# Substitutions in an antibody Fv against a DUF6922 domain-containing protein

The site on this target, a DUF6922 domain-containing protein from Bacteroidales, posed a problem of mixed chemistry. A run of aspartates lay close to aromatic and basic side chains, so a binder had to accommodate carboxylates, which are costly to strip of water, while also covering nonpolar surface. All structures and outcomes below came from a structural model and are plausible predictions, unverified by experiment.

Target sequence: MTSDELNQFTKNLFWDADPDDLDLEKHKNYIVGRVLDYGEWNDWLFIRSYYGIEIIKDTATSIRSMFPKSLSFISVMTNTPEQQFRCFENVKKKVSNPFR

Starting antibody Fv: VH: EVQLQQSGPELVQPGASVKISCKTSGYTFTSKAMHWVKQSHGKSLEWIGGIKPENDETSYKQSFKDKATLTVDKSSSTAYMELNSLTSEDSAVYYCATSRFSYWGQGTLVTVSA VL: DILLTQSPAILSVSPGERVSFSCRASQSVDMSLHWFQQRINGSPRLLIEYTEVRASGIPSRFSGSGSGTDFTLTINSVESEDIADYYCQQSFEITRTFGSGTKLEIK

Computed backbone of the complex, before any changes:
Amino acid sequence: MTSDELNQFTKNLFWDADPDDLDLEKHKNYIVGRVLDYGEWNDWLFIRSYYGIEIIKDTATSIRSMFPKSLSFISVMTNTPEQQFRCFENVKKKVSNPFR
Amino acid sequence: EVQLQQSGPELVQPGASVKISCKTSGYTFTSKAMHWVKQSHGKSLEWIGGIKPENDETSYKQSFKDKATLTVDKSSSTAYMELNSLTSEDSAVYYCATSRFSYWGQGTLVTVSA
Amino acid sequence: DILLTQSPAILSVSPGERVSFSCRASQSVDMSLHWFQQRINGSPRLLIEYTEVRASGIPSRFSGSGSGTDFTLTINSVESEDIADYYCQQSFEITRTFGSGTKLEIK
């Protein structure tokens, strides 16, 4: 990821990587998942602009784990029922466990 | 081409200290953190700690906080790990690796003999 | 610390067979799970980063999948050069941890 691209994101959003360790295309699933669970509004706006809502929908529906808030958010933003997301069953388990 | 070249094998007595070097080339030294990893007797890998060359910020696994000291020399693009108060349990191969562990040194064998 | 449990400890397969390596984390590591190969007398080599992304120069027979706590490395057609130990590693926490490894043997 270039310094200009990285500067679009909240500082330390990718705490397990250095600035040029990630590629917006190769690591799309990791980046989208991280933004949904740990990102701020500006991070969402950047990936929405960069990937487009259709690609984000396809990516997010294939993610196997995310926070309940993240699933609710992306369900609304993509106009896609929560049940169509692969993570749906795991999210139901987490809602019953307040420690996740 | 990214290369991490470690210093050669060490045979040391219990109670001594050793300082292992990791000389880097082929990338901007300050752009990536450096990590150190221990491997005993062909066993699993154990993370020791990491250092950010740009500001000397370090992090250590708790079990290594009093054992290892990580430093860098930006002028020579070299990272160092010092191990103190050596015991036979410290006998291992030690690796340096970049932050994503995408590039590894060749390893440095440390043997602590009675 | 996040414990990574690899199973089985040893896999013994014939050339050309499909093999899968399991790594289970004691808590979620999201997609921050990576796989390494270590041949005898060699340094570890990054195979797969962030669950599913092949590192540069890694043959397409290697693939990764999973998320959260359960992860799989797959070799779809084992070759003799694949004889090695295989380790998973998580980077989700500052304190990185590695699994205990799985040894791949070729019959």

Binder residues carry H: for the heavy chain or L: for the light chain, and target residues have no prefix. Numbering is sequential along each chain and follows no antibody scheme. Each design was compared with the baseline, the best design up to that point.

At the start, the heavy chain faced D18 and D21, while the light chain spread over W15, D16, the surface from L22 to Y30, R34 and Y38.

## The aspartates and the adjoining aromatic surface

The first design combined H:R100H in CDR-H3 with L:E93Q in CDR-L3, and its predicted effect was positive. The arginine had lain against D21, forming a salt bridge and a hydrogen bond to its backbone, whereas the histidine only grazed D18 and D21. L:93 had no stable contact as either residue. The contacts did not explain the gain, and neither substitution could be credited alone. Both were carried into the new baseline.

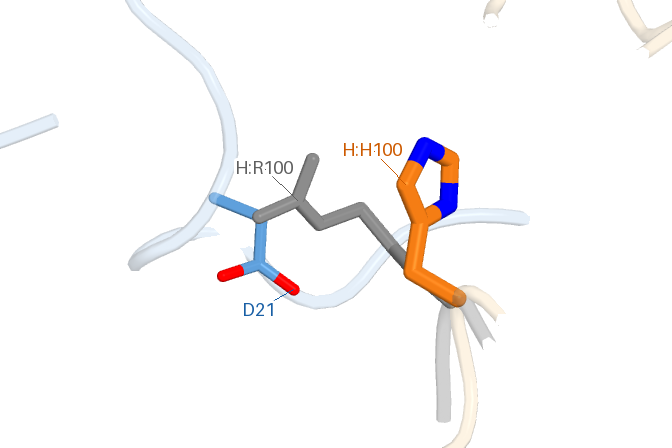
H:R100H beside target D21, with the old side chain in gray, the new one in orange and the target in blue. These views use one predicted model apiece and draw its polar contacts as dashes; the description keeps to bonds found in a majority of the models.

H:S31R in CDR-H1, together with L:M31L in CDR-L1, was expected to make little difference. Arginine turned a marginal approach to D18 and D20 into a salt bridge with D20, and H:H100 gained a hydrogen bond to the D18 backbone. Leucine kept methionine's contact with N29 but lost that with Y30. The changes may have offset one another, or each may have mattered little. The baseline was kept.

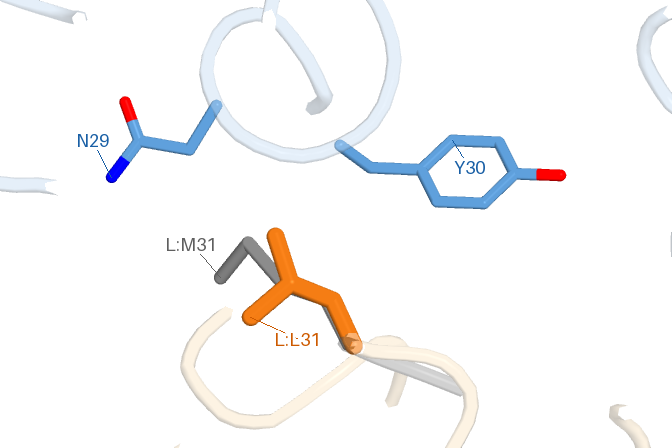
L:M31L with target N29 and Y30.

L:S32Y, in CDR-L1, was expected to hurt severely. The serine had hydrogen-bonded to D16, and with tyrosine the model could not place the binder reliably. Tyrosine also has a hydroxyl, but carries it at the end of a large ring, for which this position probably had no room.

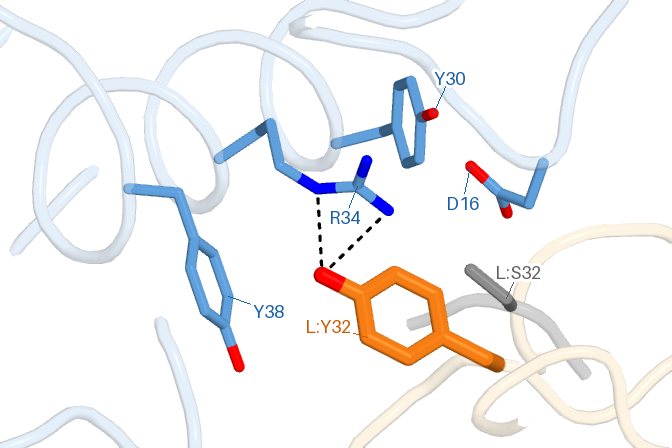
L:S32Y with target D16, Y30, R34 and Y38.

For H:S31D with the framework substitution L:E49Q, the predicted effect was strongly negative. The new aspartate brought a negative charge close to D20, where serine had made little contact. Glutamine preserved the hydrogen bond from L:49 to H27 but no longer packed against it, and H:H100 gained a bond to the D18 backbone. Repulsion from D20 was a plausible cause, although removal of the glutamate's charge could also have contributed.

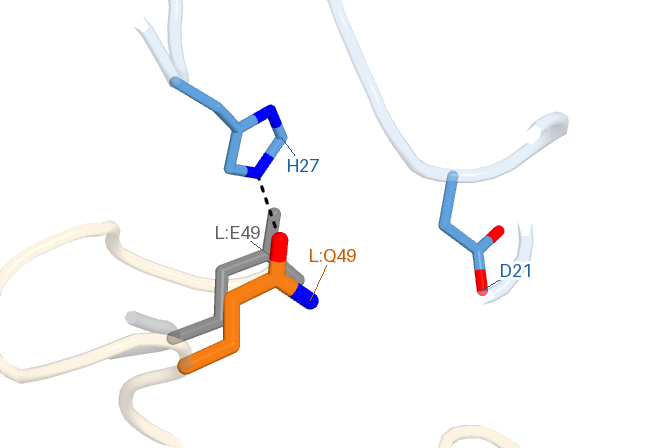
L:E49Q with target D21 and H27.

Pairing H:S31T with L:Y50R in CDR-L2 was also expected to hurt greatly, and no dependable binding arrangement emerged. The tyrosine had rested against A17, L22, H27 and Y30 while hydrogen-bonding to the D16 backbone. A flexible, charged arginine would be a poor match for that largely nonpolar patch. It was the likelier cause, given how little H:S31 had touched, but the two were not tested separately.

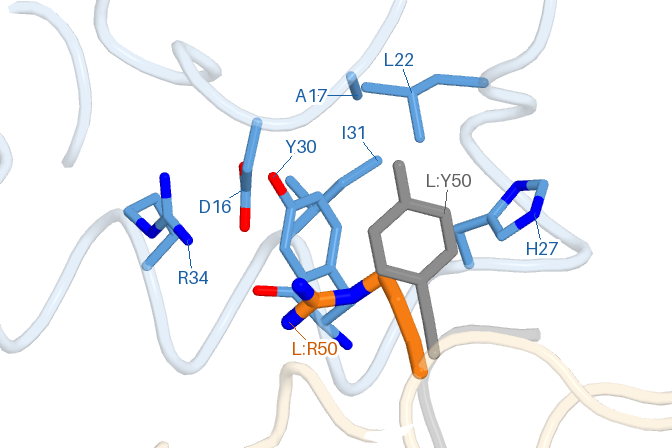
L:Y50R, laid onto the earlier design's pose, with target D16, A17, L22, H27, Y30, I31 and R34.

## CDR-L1 and the heavy-chain contacts

The single substitution L:L33F in CDR-L1 was expected to help. Neither leucine nor phenylalanine made steady contact with the target, yet the interface shifted elsewhere. H:K32 gained a salt bridge with D20, the H:A33 backbone formed a hydrogen bond to D18, and H:S99 exchanged D18 for D21 as its partner. L:D30 lost a salt bridge with R34. The larger ring may have acted indirectly, by altering packing within the Fv. This design became the baseline.

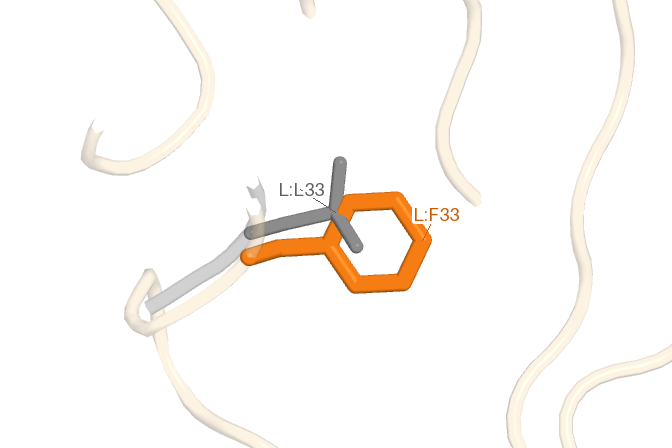
L:L33F, with no target residue near enough to be drawn.

The predicted effect of H:S31R with H:A33S was neutral. H:S31, which now hydrogen-bonded to D20, gave way to an arginine that packed against it and formed a salt bridge. Serine at H:33 added a side-chain hydrogen bond to D18 alongside the backbone one, and L:E49 gained contact with H27. However, H:K32 lost its bridge to D20 and its packing on D18, suggesting that arginine had merely taken over a neighbour's role.

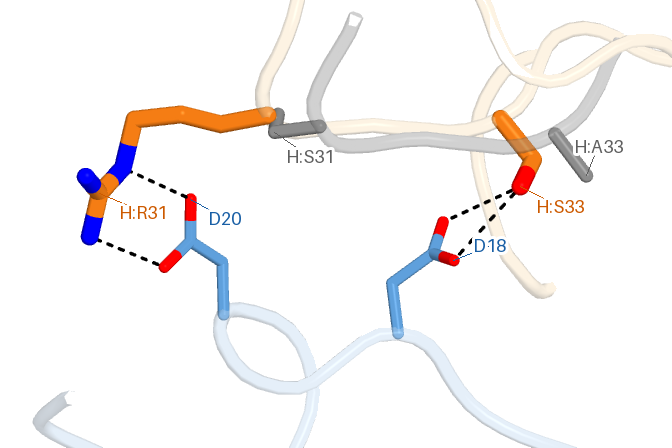
H:S31R and H:A33S with target D18 and D20.

H:K52R in CDR-H2 with H:S99G in CDR-H3 was expected neither to help nor to hurt. Arginine formed a salt bridge with D18 from a position that had lacked a steady contact. Glycine gave up the serine's hydrogen bond to D21, and H:K32 no longer packed against D18. Again, a new charge pair came with losses nearby and brought no net advantage.

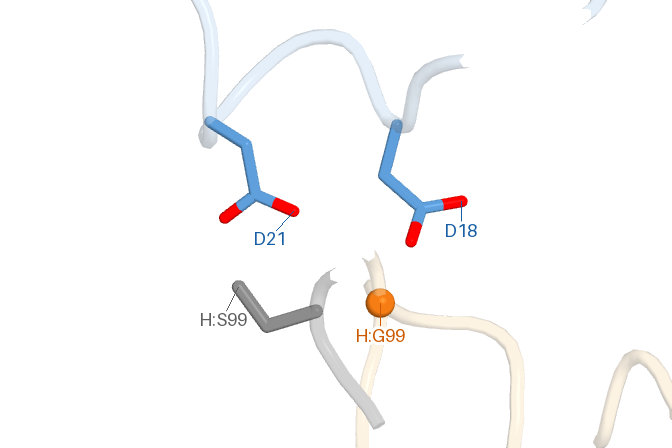
H:S99G with target D18 and D21.

Tested alone, H:A33S had no appreciable predicted effect. The backbone bond to D18 persisted, both the new hydroxyl and H:S99 gained bonds to that aspartate, and H:K32 lost its packing there. Such bonds may have done little more than replace those the carboxylate would make with water.

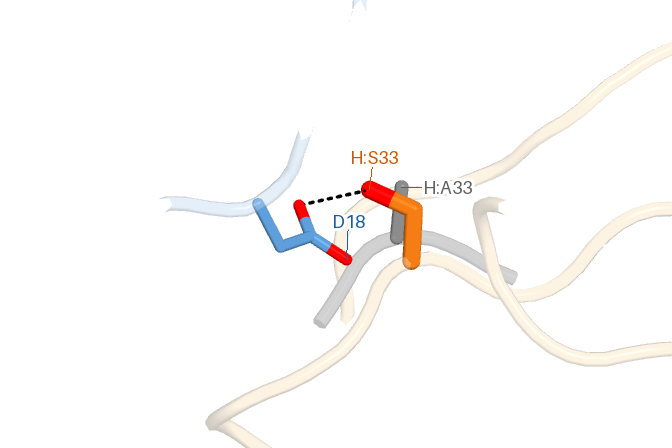
H:A33S with target D18.

## The light chain over L22, H27, N29 and Y30

L:M31L on its own was likewise expected to change little. On this baseline, leucine lay against both N29 and Y30, as methionine had. A nonpolar side chain of similar size appeared sufficient, with no particular need for sulfur. Methionine was retained.

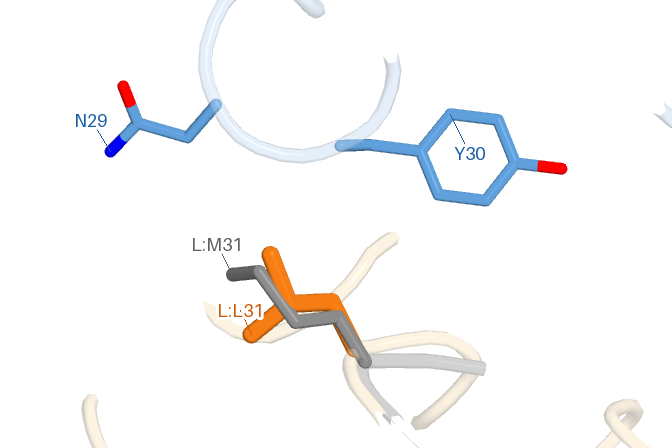
L:M31L with target N29 and Y30.

Two CDR-L2 substitutions, L:Y50L and L:R54W, had a large negative predicted effect. Tyrosine had covered L22, H27 and Y30, whereas leucine reached only Y30. At L:54, a faint contact with K26 became a hydrogen bond from the binder's backbone. Elsewhere, H:K32 traded its D20 salt bridge for one with D18, the H:A33 backbone bond was lost, and H:H100 and L:S32 gained packing on D18 and D16, respectively. Together with the L:Y50R design, this pointed to a need for the broad aromatic ring, though neither design isolated it.

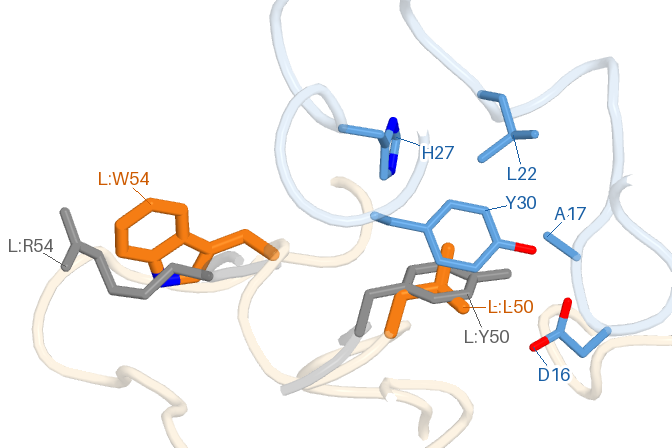
L:Y50L and L:R54W with target D16, A17, L22, H27 and Y30.

L:M31G was expected to hurt. Without a side chain, the position lost its contacts with N29 and Y30, and new packing of L:E49 against H27 did not compensate. Since leucine had been tolerated, the likely requirement was nonpolar bulk, although glycine may also have loosened the loop.

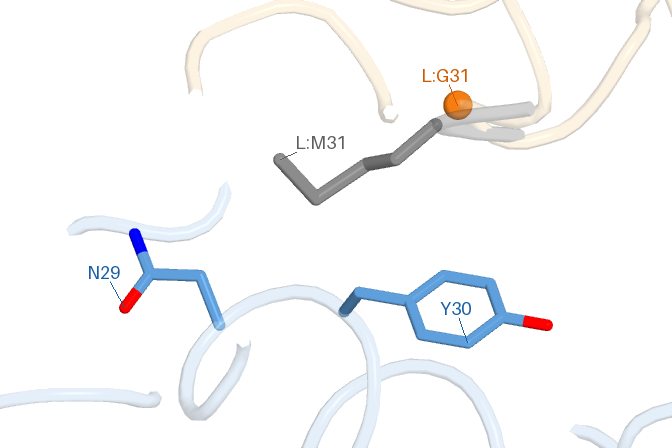
L:M31G with target N29 and Y30.

## The acidic stretch from D16 to D21

Combining H:S31R with H:S99G left the prediction essentially unchanged. Arginine again replaced a hydrogen bond to D20 with packing and a salt bridge, and H:K32 again lost its own bridge to D20. Glycine gave up the bond to D21. The two basic residues seemed to compete for the same carboxylate, and the H:S99 hydroxyl appeared dispensable in this setting.

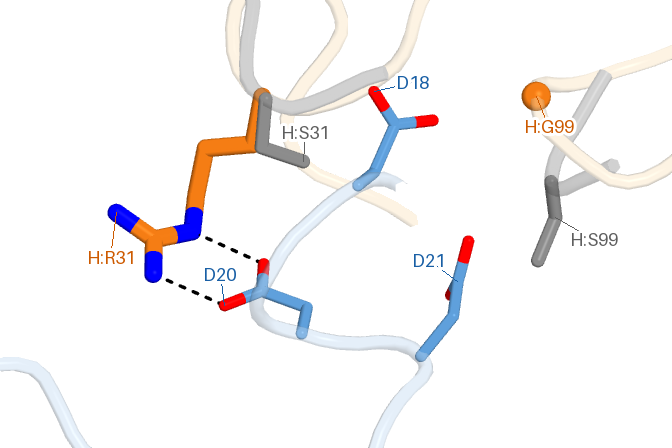
H:S31R and H:S99G with target D18, D20 and D21.

For H:A33I with L:R54N, the predicted effect was negligible. Isoleucine kept the backbone hydrogen bond to D18, as alanine and serine had, consistent with a contact that depended little on the side chain. Asparagine at L:54 lost only a glancing contact with K26. The baseline stood.

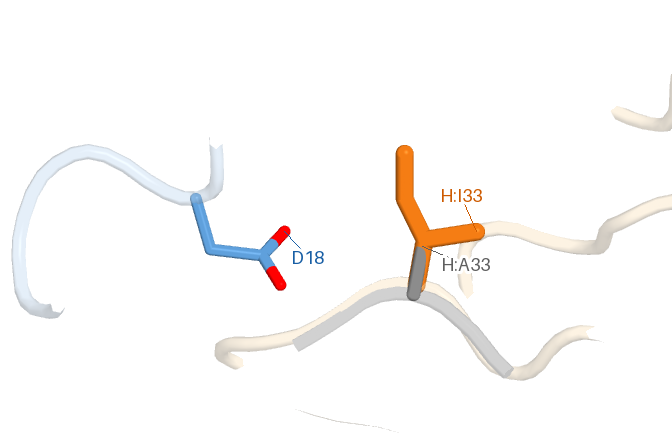
H:A33I with target D18.

The predicted effect of L:S32R was strongly negative. Serine had hydrogen-bonded to both D16 and R34, and the arginine variant had no reliably modelled pose. A positive charge might have suited D16, but it would also have been near R34. Because uncharged tyrosine had been similarly damaging, excess size was the simplest explanation for both results.

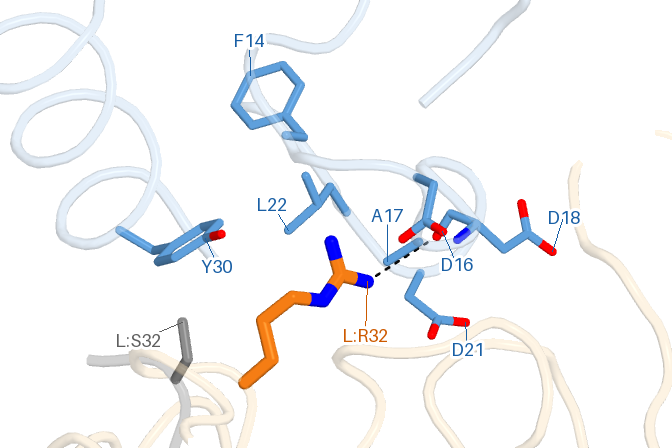
L:S32R with target F14, D16, A17, D18, D21, L22 and Y30.

## The light-chain contacts near N29 and D37

L:E52Y, in CDR-L2, was expected to hurt. Tyrosine still lay against N29 but lacked the glutamate's hydrogen bond to it. L:M31 gained contact with I63, while in the heavy chain H:K32 lost its D20 salt bridge and H:S99 switched from D21 to D18. Packing alone apparently could not replace a well-placed acceptor for the asparagine amide.

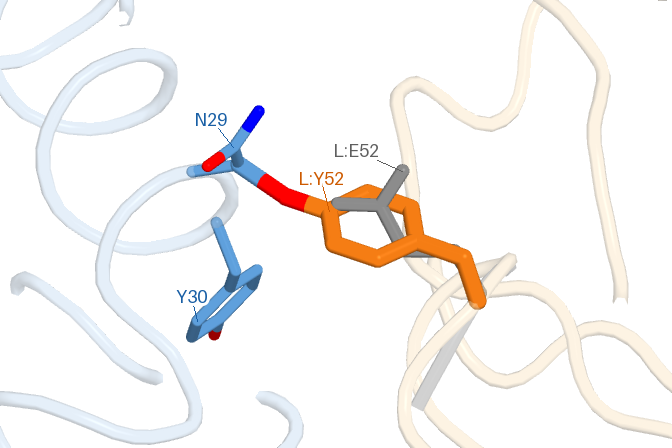
L:E52Y with target N29 and Y30.

H:H100K with L:D30Y in CDR-L1 was expected to hurt substantially. Lysine replaced histidine's hydrogen bond to D21 with a salt bridge, and tyrosine removed the negative charge near D37 and packed against F67. Both looked favorable locally, but the heavy-chain contacts rearranged: H:K32 shifted from D20 to D18, H:S99 shifted from D21 to D18, and the H:A33 backbone bond disappeared. That disturbance may have outweighed the local gains, but it could not be assigned to either substitution.

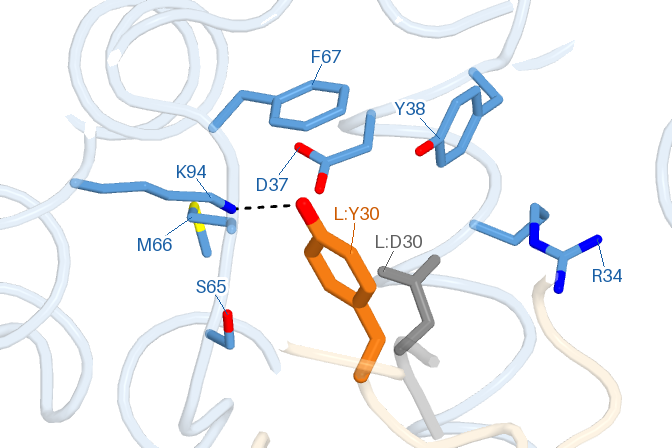
L:D30Y with target R34, D37, Y38, S65, M66, F67 and K94.

## What the target asks of a binder

The best design overall carried H:R100H, L:E93Q and L:L33F. It was expected to improve on the starting Fv, and its interface was modelled with confidence.

Best design: VH: EVQLQQSGPELVQPGASVKISCKTSGYTFTSKAMHWVKQSHGKSLEWIGGIKPENDETSYKQSFKDKATLTVDKSSSTAYMELNSLTSEDSAVYYCATSHFSYWGQGTLVTVSA VL: DILLTQSPAILSVSPGERVSFSCRASQSVDMSFHWFQQRINGSPRLLIEYTEVRASGIPSRFSGSGSGTDFTLTINSVESEDIADYYCQQSFQITRTFGSGTKLEIK

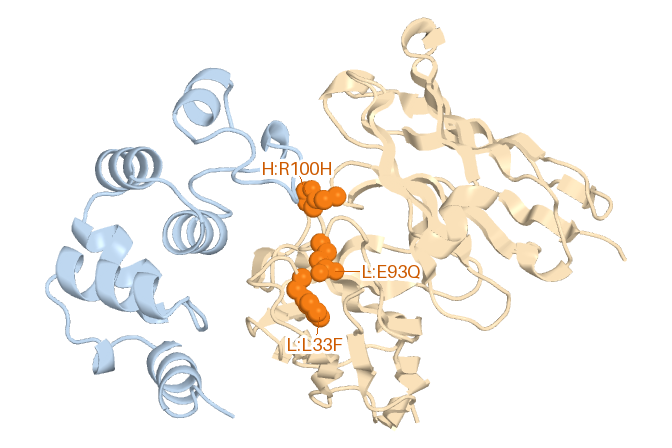
The whole final complex, with the target in pale blue, the binder in pale orange and side chains that differ from the start as orange spheres.

In the light chain, the predictions favored a small polar residue at L:32 between D16 and R34, and tyrosine at L:50 over L22, H27 and Y30. They also favored methionine or leucine at L:31 against N29 and Y30, a hydrogen-bond acceptor such as glutamate at L:52 for N29, and phenylalanine at L:33, away from direct contact. L:E49 bonded to H27, though its charge was never tested alone. L:F92 against W15 and Y38, and L:V53 against K26 and H27, supplied further packing but were not varied.

In the heavy chain, the favored arrangement met the aspartates with a lysine at H:32 bridging D20 and D21, supported by hydrogen bonds from H:S31, the H:A33 backbone, H:S99 and H:H100. Extra salt bridges and hydrogen bonds there brought no predicted gain. Designs with arginine or lysine at H:100 fared worse than their histidine counterparts, though always with a second difference.

The predictions argued most directly against bulk at L:32, glycine at L:31 and tyrosine at L:52. On evidence from paired substitutions only, they also disfavored removing the ring at L:50 and placing an acidic residue at H:31 beside D20.